# Shaping a nanobody against propanediol dehydratase

The target, a propanediol dehydratase from Syntrophomonadaceae (possibly one domain of it): MRDLTAKETLSIVVCHEDGESARQLAEYASRGIEEEHMPVLLLPVATGNSIELARLACETSLLAVGVGIDQQGSISLTHFQMPADKPVLHAPSGSDTRKARLMGGNAARLYKRIPFIFE

The starting nanobody, 121 residues long: QVQLVESGGGLVQAGGSLRLSCAASGFTVENNANWWYRQAPGKEREWVAAISGREGTTWYADSVKGRFTISRDNAKNTVYLQMNSLKPEDTAVYYCNVVAPESEEDRGNYWGQGTQVTVSA

The site centres on a target helix carrying the acidic Glu52 and Glu59 alongside Leu56 and Thr60. Nearby, the target offers hydrophobic surface at Leu43, Val45, Leu62 and Phe80, and charges at Arg2 and Asp3. Numbering is sequential along each chain and follows no antibody scheme.

All structures and binding outcomes here are computed, not measured. Each round applies substitutions to the current lead, initially the starting nanobody.

## Around the target's central helix

Round 1. Which binds more strongly, W35L/R107V/Y110W or the current lead?

Result: The lead, by a wide predicted margin. In the lead, binder Trp35 rests against target Leu43, Leu56 and Thr60 and hydrogen-bonds to Thr60. Binder Arg107 bonds to the target backbone at Glu59 and Ser61, while binder Tyr110 meets target Arg2. Leucine and valine cannot make those side-chain bonds, which may matter, but the variant has no reliable pose to inspect.

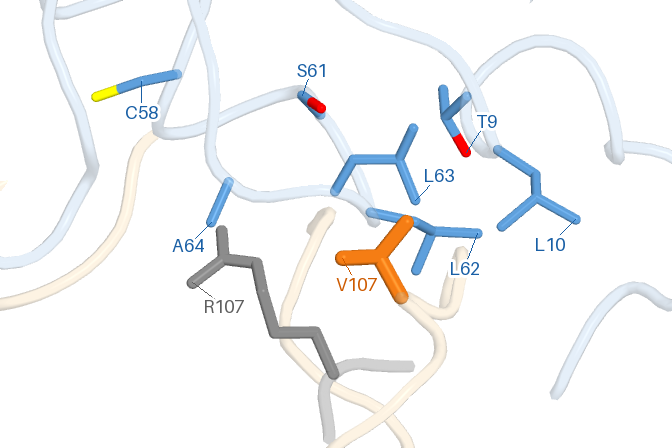
R107V overlaid on the earlier pose near target Ser61, Leu62 and Ala64, with the old side chain gray, the new one orange and target residues blue. In every panel, a dashed line is a polar contact in that particular model; a bond that most other predictions lack is treated as absent in the text.

Round 2. Would G53D/V99G be a gain or a loss for binding?

Result: A large predicted loss. The lead's Gly53 backbone bonds to target Glu59, and its Val99 covers target Thr60 and Leu62. The variant cannot be placed confidently, but aspartate could repel Glu59, and glycine would remove valine's hydrophobic packing.

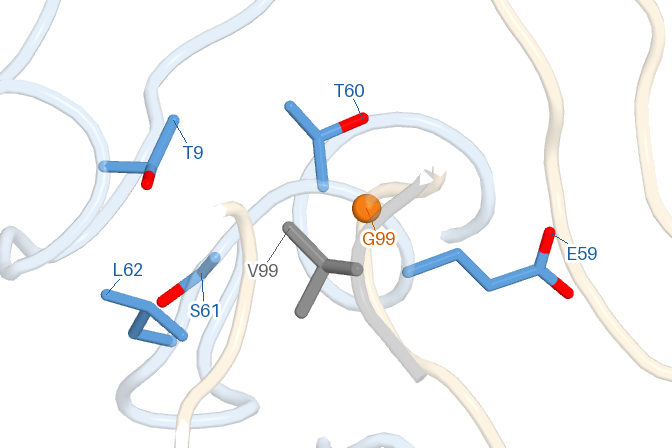
V99G overlaid on the earlier pose, beside target Thr60 and Leu62.

Round 3. Is R54S/T57K a gain, a loss or neutral?

Result: A predicted gain. In CDR2, Thr57 only grazes target Glu52, whereas the longer, positive Lys57 lies against it and forms a salt bridge. Binder position 54 brushes target Glu59 before and after. The charge pair is a plausible explanation, though neither substitution is tested alone. Both enter the lead.

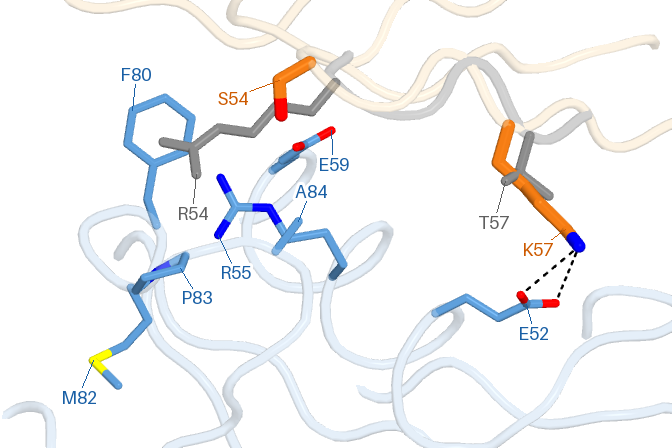
R54S/T57K with target Glu52, Arg55, Glu59 and Ala84.

Round 4. Should we expect N31V/S54I to leave binding intact or change it?

Result: Change it, much for the worse in the prediction. Binder position 31 skims target Phe80 either way, and position 54 trades faint contact with target Glu59 and Ala84 for faint contact with Arg55 and Glu59. These contacts do not explain the drop.

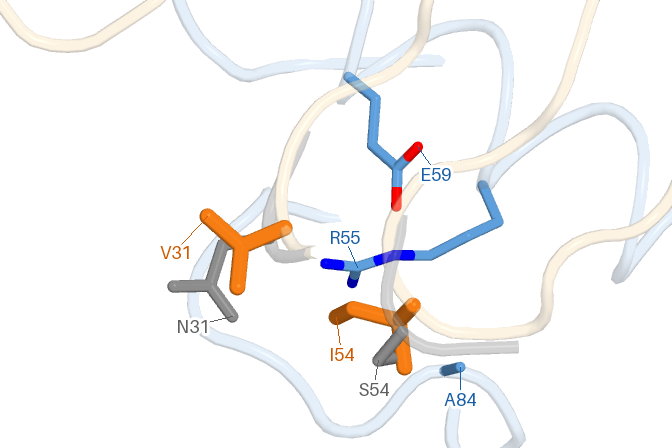
S54I/N31V with target Arg55, Glu59 and Ala84.

Round 5. Can we order W59I/V99Y without worrying about losing binding?

Result: No, predicted binding falls sharply. The lead's Trp59 spreads across target Val45, Glu52, Leu53 and Leu56 and bonds to the Thr47 backbone. Isoleucine lacks both that broad ring and its hydrogen-bond donor, while tyrosine may overfill the space around binder Val99. No dependable pose confirms either idea.

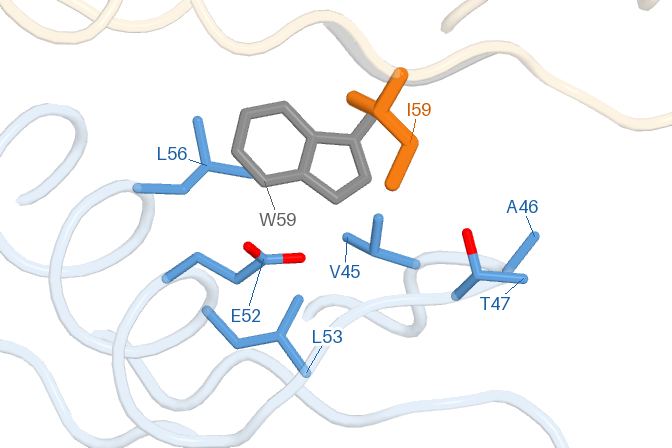
W59I overlaid on the earlier pose, among target Val45, Thr47, Leu53 and Leu56.

## Target Glu59 and the Leu62 loop

Round 6. How does S52V/G53L rank against the current lead?

Result: The lead is predicted to bind far more strongly. Its Ser52 lightly touches target Glu59, beside the backbone bond from binder Gly53. The variant's placement is uncertain, but larger, oily side chains could crowd this carboxylate without offering it a polar partner.

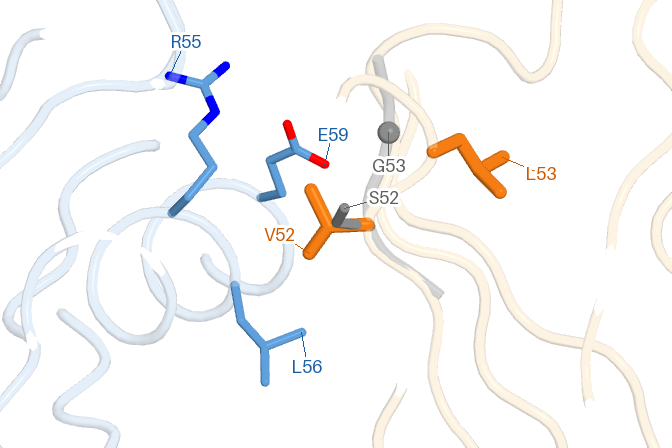
S52V/G53L with target Arg55, Leu56 and Glu59.

Round 7. Would S52G/R107S help or hurt binding?

Result: It is predicted to hurt badly. Binder Arg107 bonds to the target backbone and lies along target Leu62, Ala64 and Phe80, whereas Ser107 keeps no lasting contact. Binder position 52 still grazes target Glu59. The nanobody shifts, bringing its Val99 to target Thr9 and its Asn109 to target Thr5 and Ala6, apparently without making up for arginine's lost reach.

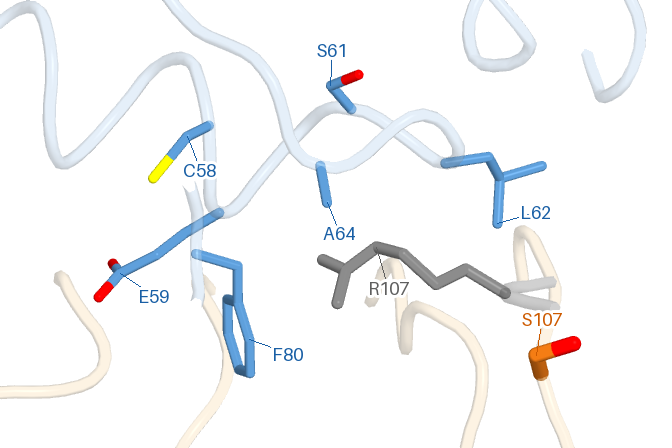
R107S with target Glu59, Ser61, Leu62, Ala64 and Phe80.

Round 8. Which label fits S54V/V99H/N109Y: gain, loss or neutral?

Result: Loss, and a large one as modelled. In the current lead, Asn109 hydrogen-bonds to target Glu8 and the Lys7 backbone, binder Val99 sits on target Thr60 and Leu62, and binder Ser54 makes little contact. Rings at binder positions 99 and 109 may fit poorly, though the variant yields no trustworthy pose.

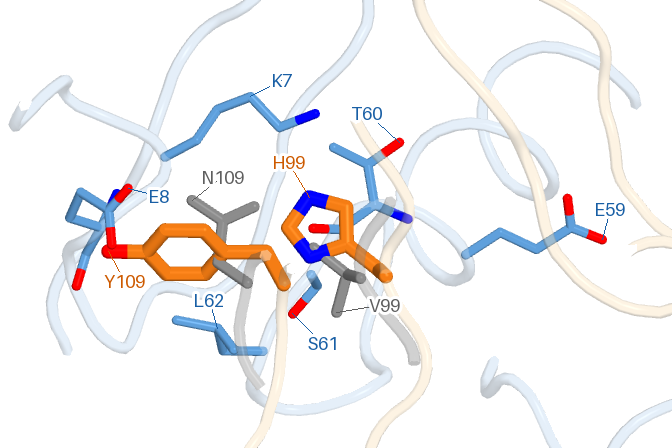
N109Y/V99H overlaid on the earlier pose, near target Lys7, Glu8, Thr60 and Leu62.

## CDR1 and its neighbours

Round 9. Should T28S/N34I leave binding as it is, or alter it?

Result: Alter it, with a predicted improvement. Neither binder position holds a steady contact with the target before or after, so contacts offer no explanation. Isoleucine might help organize the nanobody beside Trp35, but that is speculation. Both substitutions are carried forward.

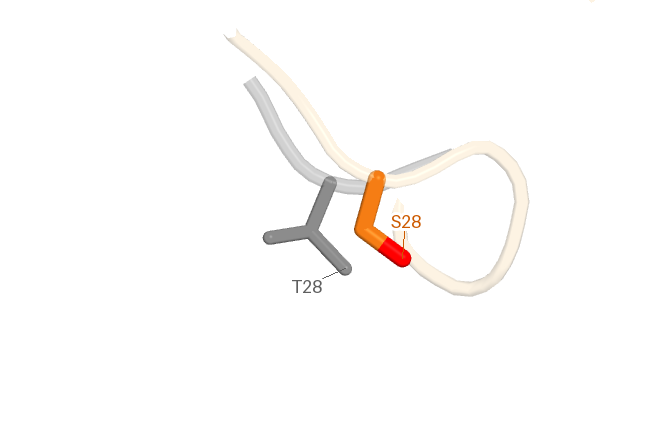
T28S, with no target residue close enough to draw.

Round 10. Is N31R/T58A/G108E safe to order without losing binding?

Result: No, computed binding drops steeply. Binder Arg31 adds a faint touch on target Glu59 to the existing one on Phe80. Binder position 58 still has no steady contact, and position 108 still skims target Leu62. Next door, however, binder Arg107 loses its packing against Phe80, so the substitutions may disturb CDR3 indirectly.

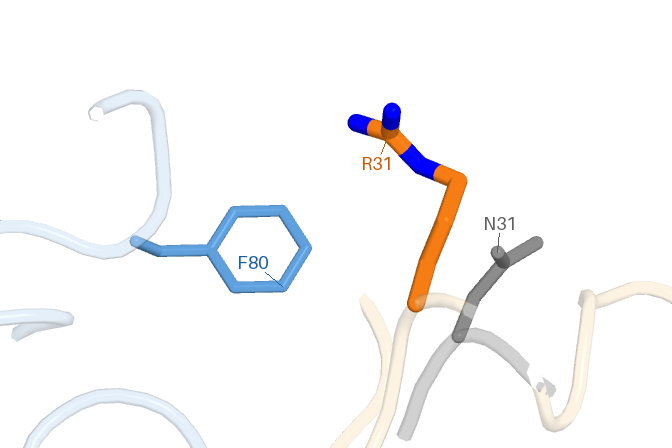
N31R beside target Phe80.

Round 11. Which is stronger, A33M/V99M/N109D or the current lead?

Result: The lead, by far, according to the prediction. Its Ala33 backbone bonds to target Glu59, its Val99 and Asn109 both meet target Leu62, and Asn109 also bonds to the target's Lys7 backbone. The methionines may be too long, and aspartate gives up asparagine's side-chain donor. Without a convincing pose, the cause stays open.

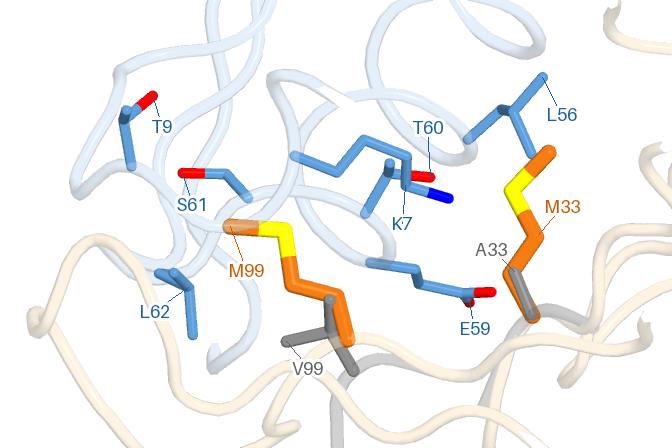
V99M/A33M overlaid on the earlier pose, near target Leu56, Glu59, Thr60 and Leu62.

## CDR2 and the target's N-terminal segment

Round 12. Would N31R/E55I/K57R be a gain or a loss?

Result: A predicted gain. Binder Arg57 keeps lysine's packing and salt bridge with target Glu52 and adds hydrogen bonds to target Thr47, including its backbone, as suits arginine's branched, donor-rich tip. Binder Glu55 leans on target Ala84, while its replacement Ile55 lies against Glu52, and shedding a negative charge near this acidic helix may help. Binder Arg31 remains peripheral.

Elsewhere, binder Ser52 gains a bond to target Glu59, and binder Asn109 gains packing and a backbone bond with target Asp3, though binder Tyr37 leaves target Lys7. N31R also appears in round 10's loss, so its own value is unclear. All three substitutions join the lead.

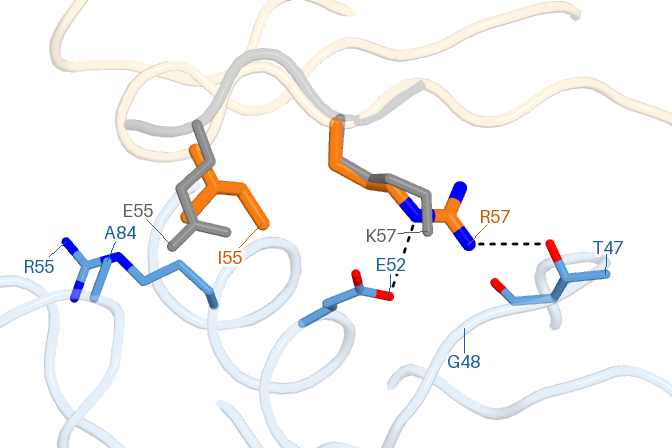
K57R/E55I with target Thr47, Glu52 and Ala84.

Round 13. Does S54V/Y110S count as a gain, a loss or neutral?

Result: A predicted loss, milder than the earlier ones. Binder Ser54 now hydrogen-bonds to target Arg55 and Glu59. Valine, lacking a hydroxyl, keeps only the backbone bond to Glu59 and settles against target Ala84. Binder Ser110 gives up tyrosine's packing on target Met1 and Arg2. The binder's recently gained Ser52 and Asn109 bonds also vanish, as does its Trp47 contact with target Val45. New packing by binder Ile55 and Val99 seems insufficient to compensate.

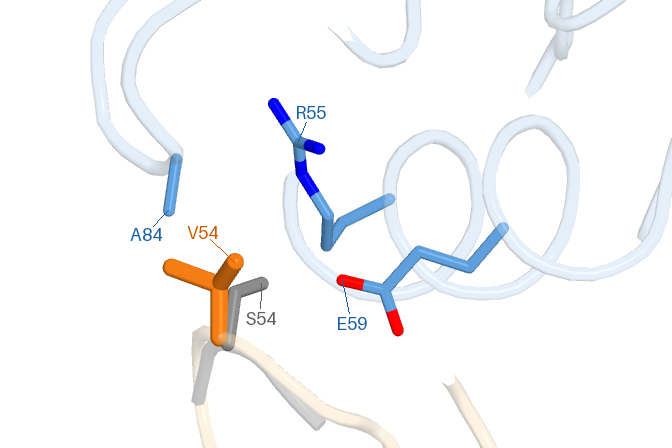
S54V with target Arg55, Glu59 and Ala84.

Round 14. Should we expect S52R/R57K to preserve binding or change it?

Result: Change it, with a severe predicted decline. The substitutions remove the binder hydroxyl that bonds to target Glu59 and the arginine that reaches target Thr47, and no reliable pose emerges. Since Lys57 serves in earlier leads, suspicion falls more on Arg52, which may be too bulky despite its complementary charge.

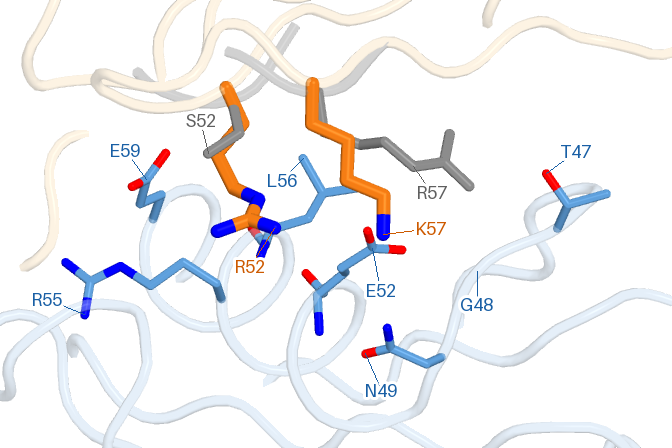
S52R/R57K overlaid on the earlier pose, near target Thr47, Glu52 and Glu59.

Round 15. Can we order S54F/V99Y and count on keeping binding?

Result: No, binding is expected to weaken greatly. Phenylalanine cannot reproduce binder Ser54's side-chain bonds to target Arg55 and Glu59, and tyrosine again puts a large ring where binder Val99 meets target Thr60 and Leu62. Crowding is plausible, although the variant's position is unresolved.

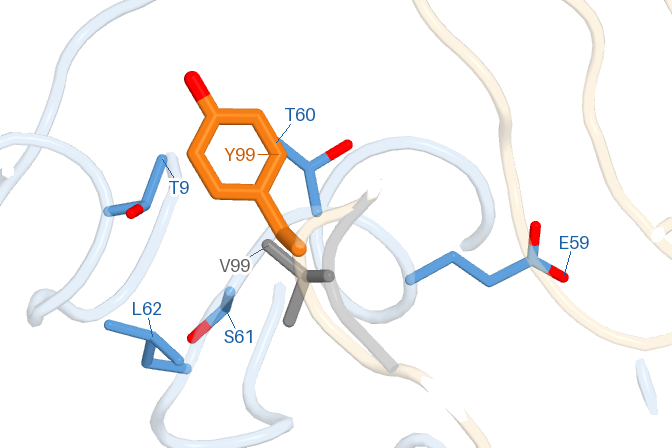
V99Y overlaid on the earlier pose, beside target Thr9, Thr60 and Leu62.

Round 16. Between S52Y/W59Y/N109Q and the current lead, which binds more strongly?

Result: The lead, with a large computed advantage. Tyrosine is much bigger than binder Ser52 beside target Glu59, yet smaller than binder Trp59 over target Val45 and Leu56. Glutamine lengthens binder Asn109, which here contacts target Asp3, Ala6 and Thr9. Any of these could spoil the fit, and the variant has no clear pose to separate them.

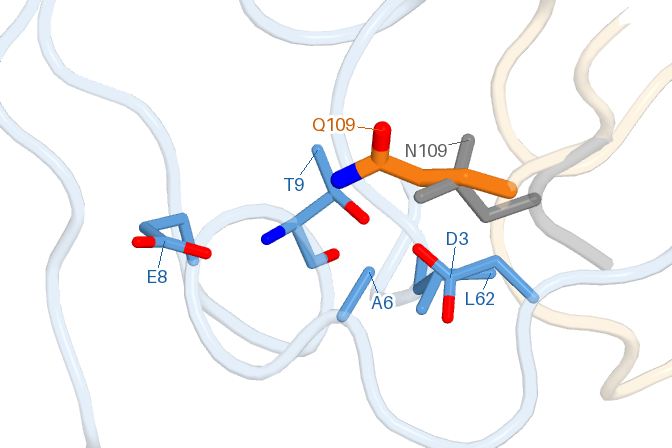
N109Q overlaid on the earlier pose, near target Asp3, Ala6 and Thr9.

## The whole interface

The best design comes from round 12. It carries T28S/N31R/N34I/R54S/E55I/T57R relative to the start and is predicted to bind far more strongly.

Its sequence: QVQLVESGGGLVQAGGSLRLSCAASGFSVERNAIWWYRQAPGKEREWVAAISGSIGRTWYADSVKGRFTISRDNAKNTVYLQMNSLKPEDTAVYYCNVVAPESEEDRGNYWGQGTQVTVSA

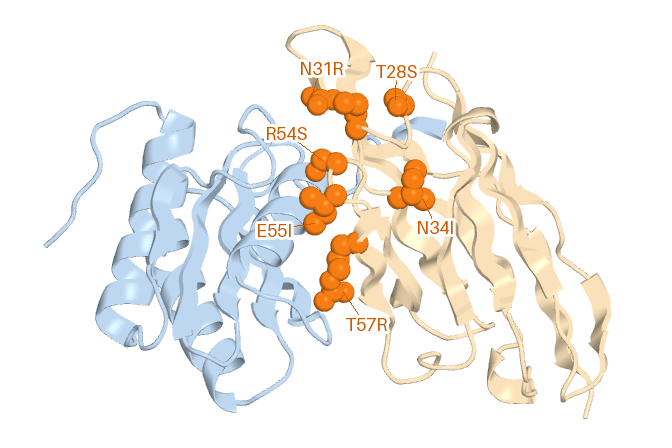
The final complex, with the target pale blue, the binder pale orange and side chains that differ from the start as orange spheres.

What does this target want? The predictions favor broad aromatic rings at binder Trp35 and Trp59 around target Leu56, a compact Val99 against target Thr60 and Leu62, and a long Arg107 that both packs and bonds to the target backbone. Binder Asn109, Tyr110 and Trp111 hold the target's N-terminal segment.

Along the helix, they favor a positive residue at binder position 57 facing target Glu52, with arginine also reaching target Thr47, and an uncharged Ile55 alongside it. Around target Glu59, they favor small hydrogen-bonding residues: binder Ser52, Gly53 and Ser54.

Because substitutions always come in groups here, each preference is an inference. Taken together, the predictions argue against adding bulk at binder positions 52 to 54, replacing Val99, shortening Arg107 or shrinking Trp35 or Trp59.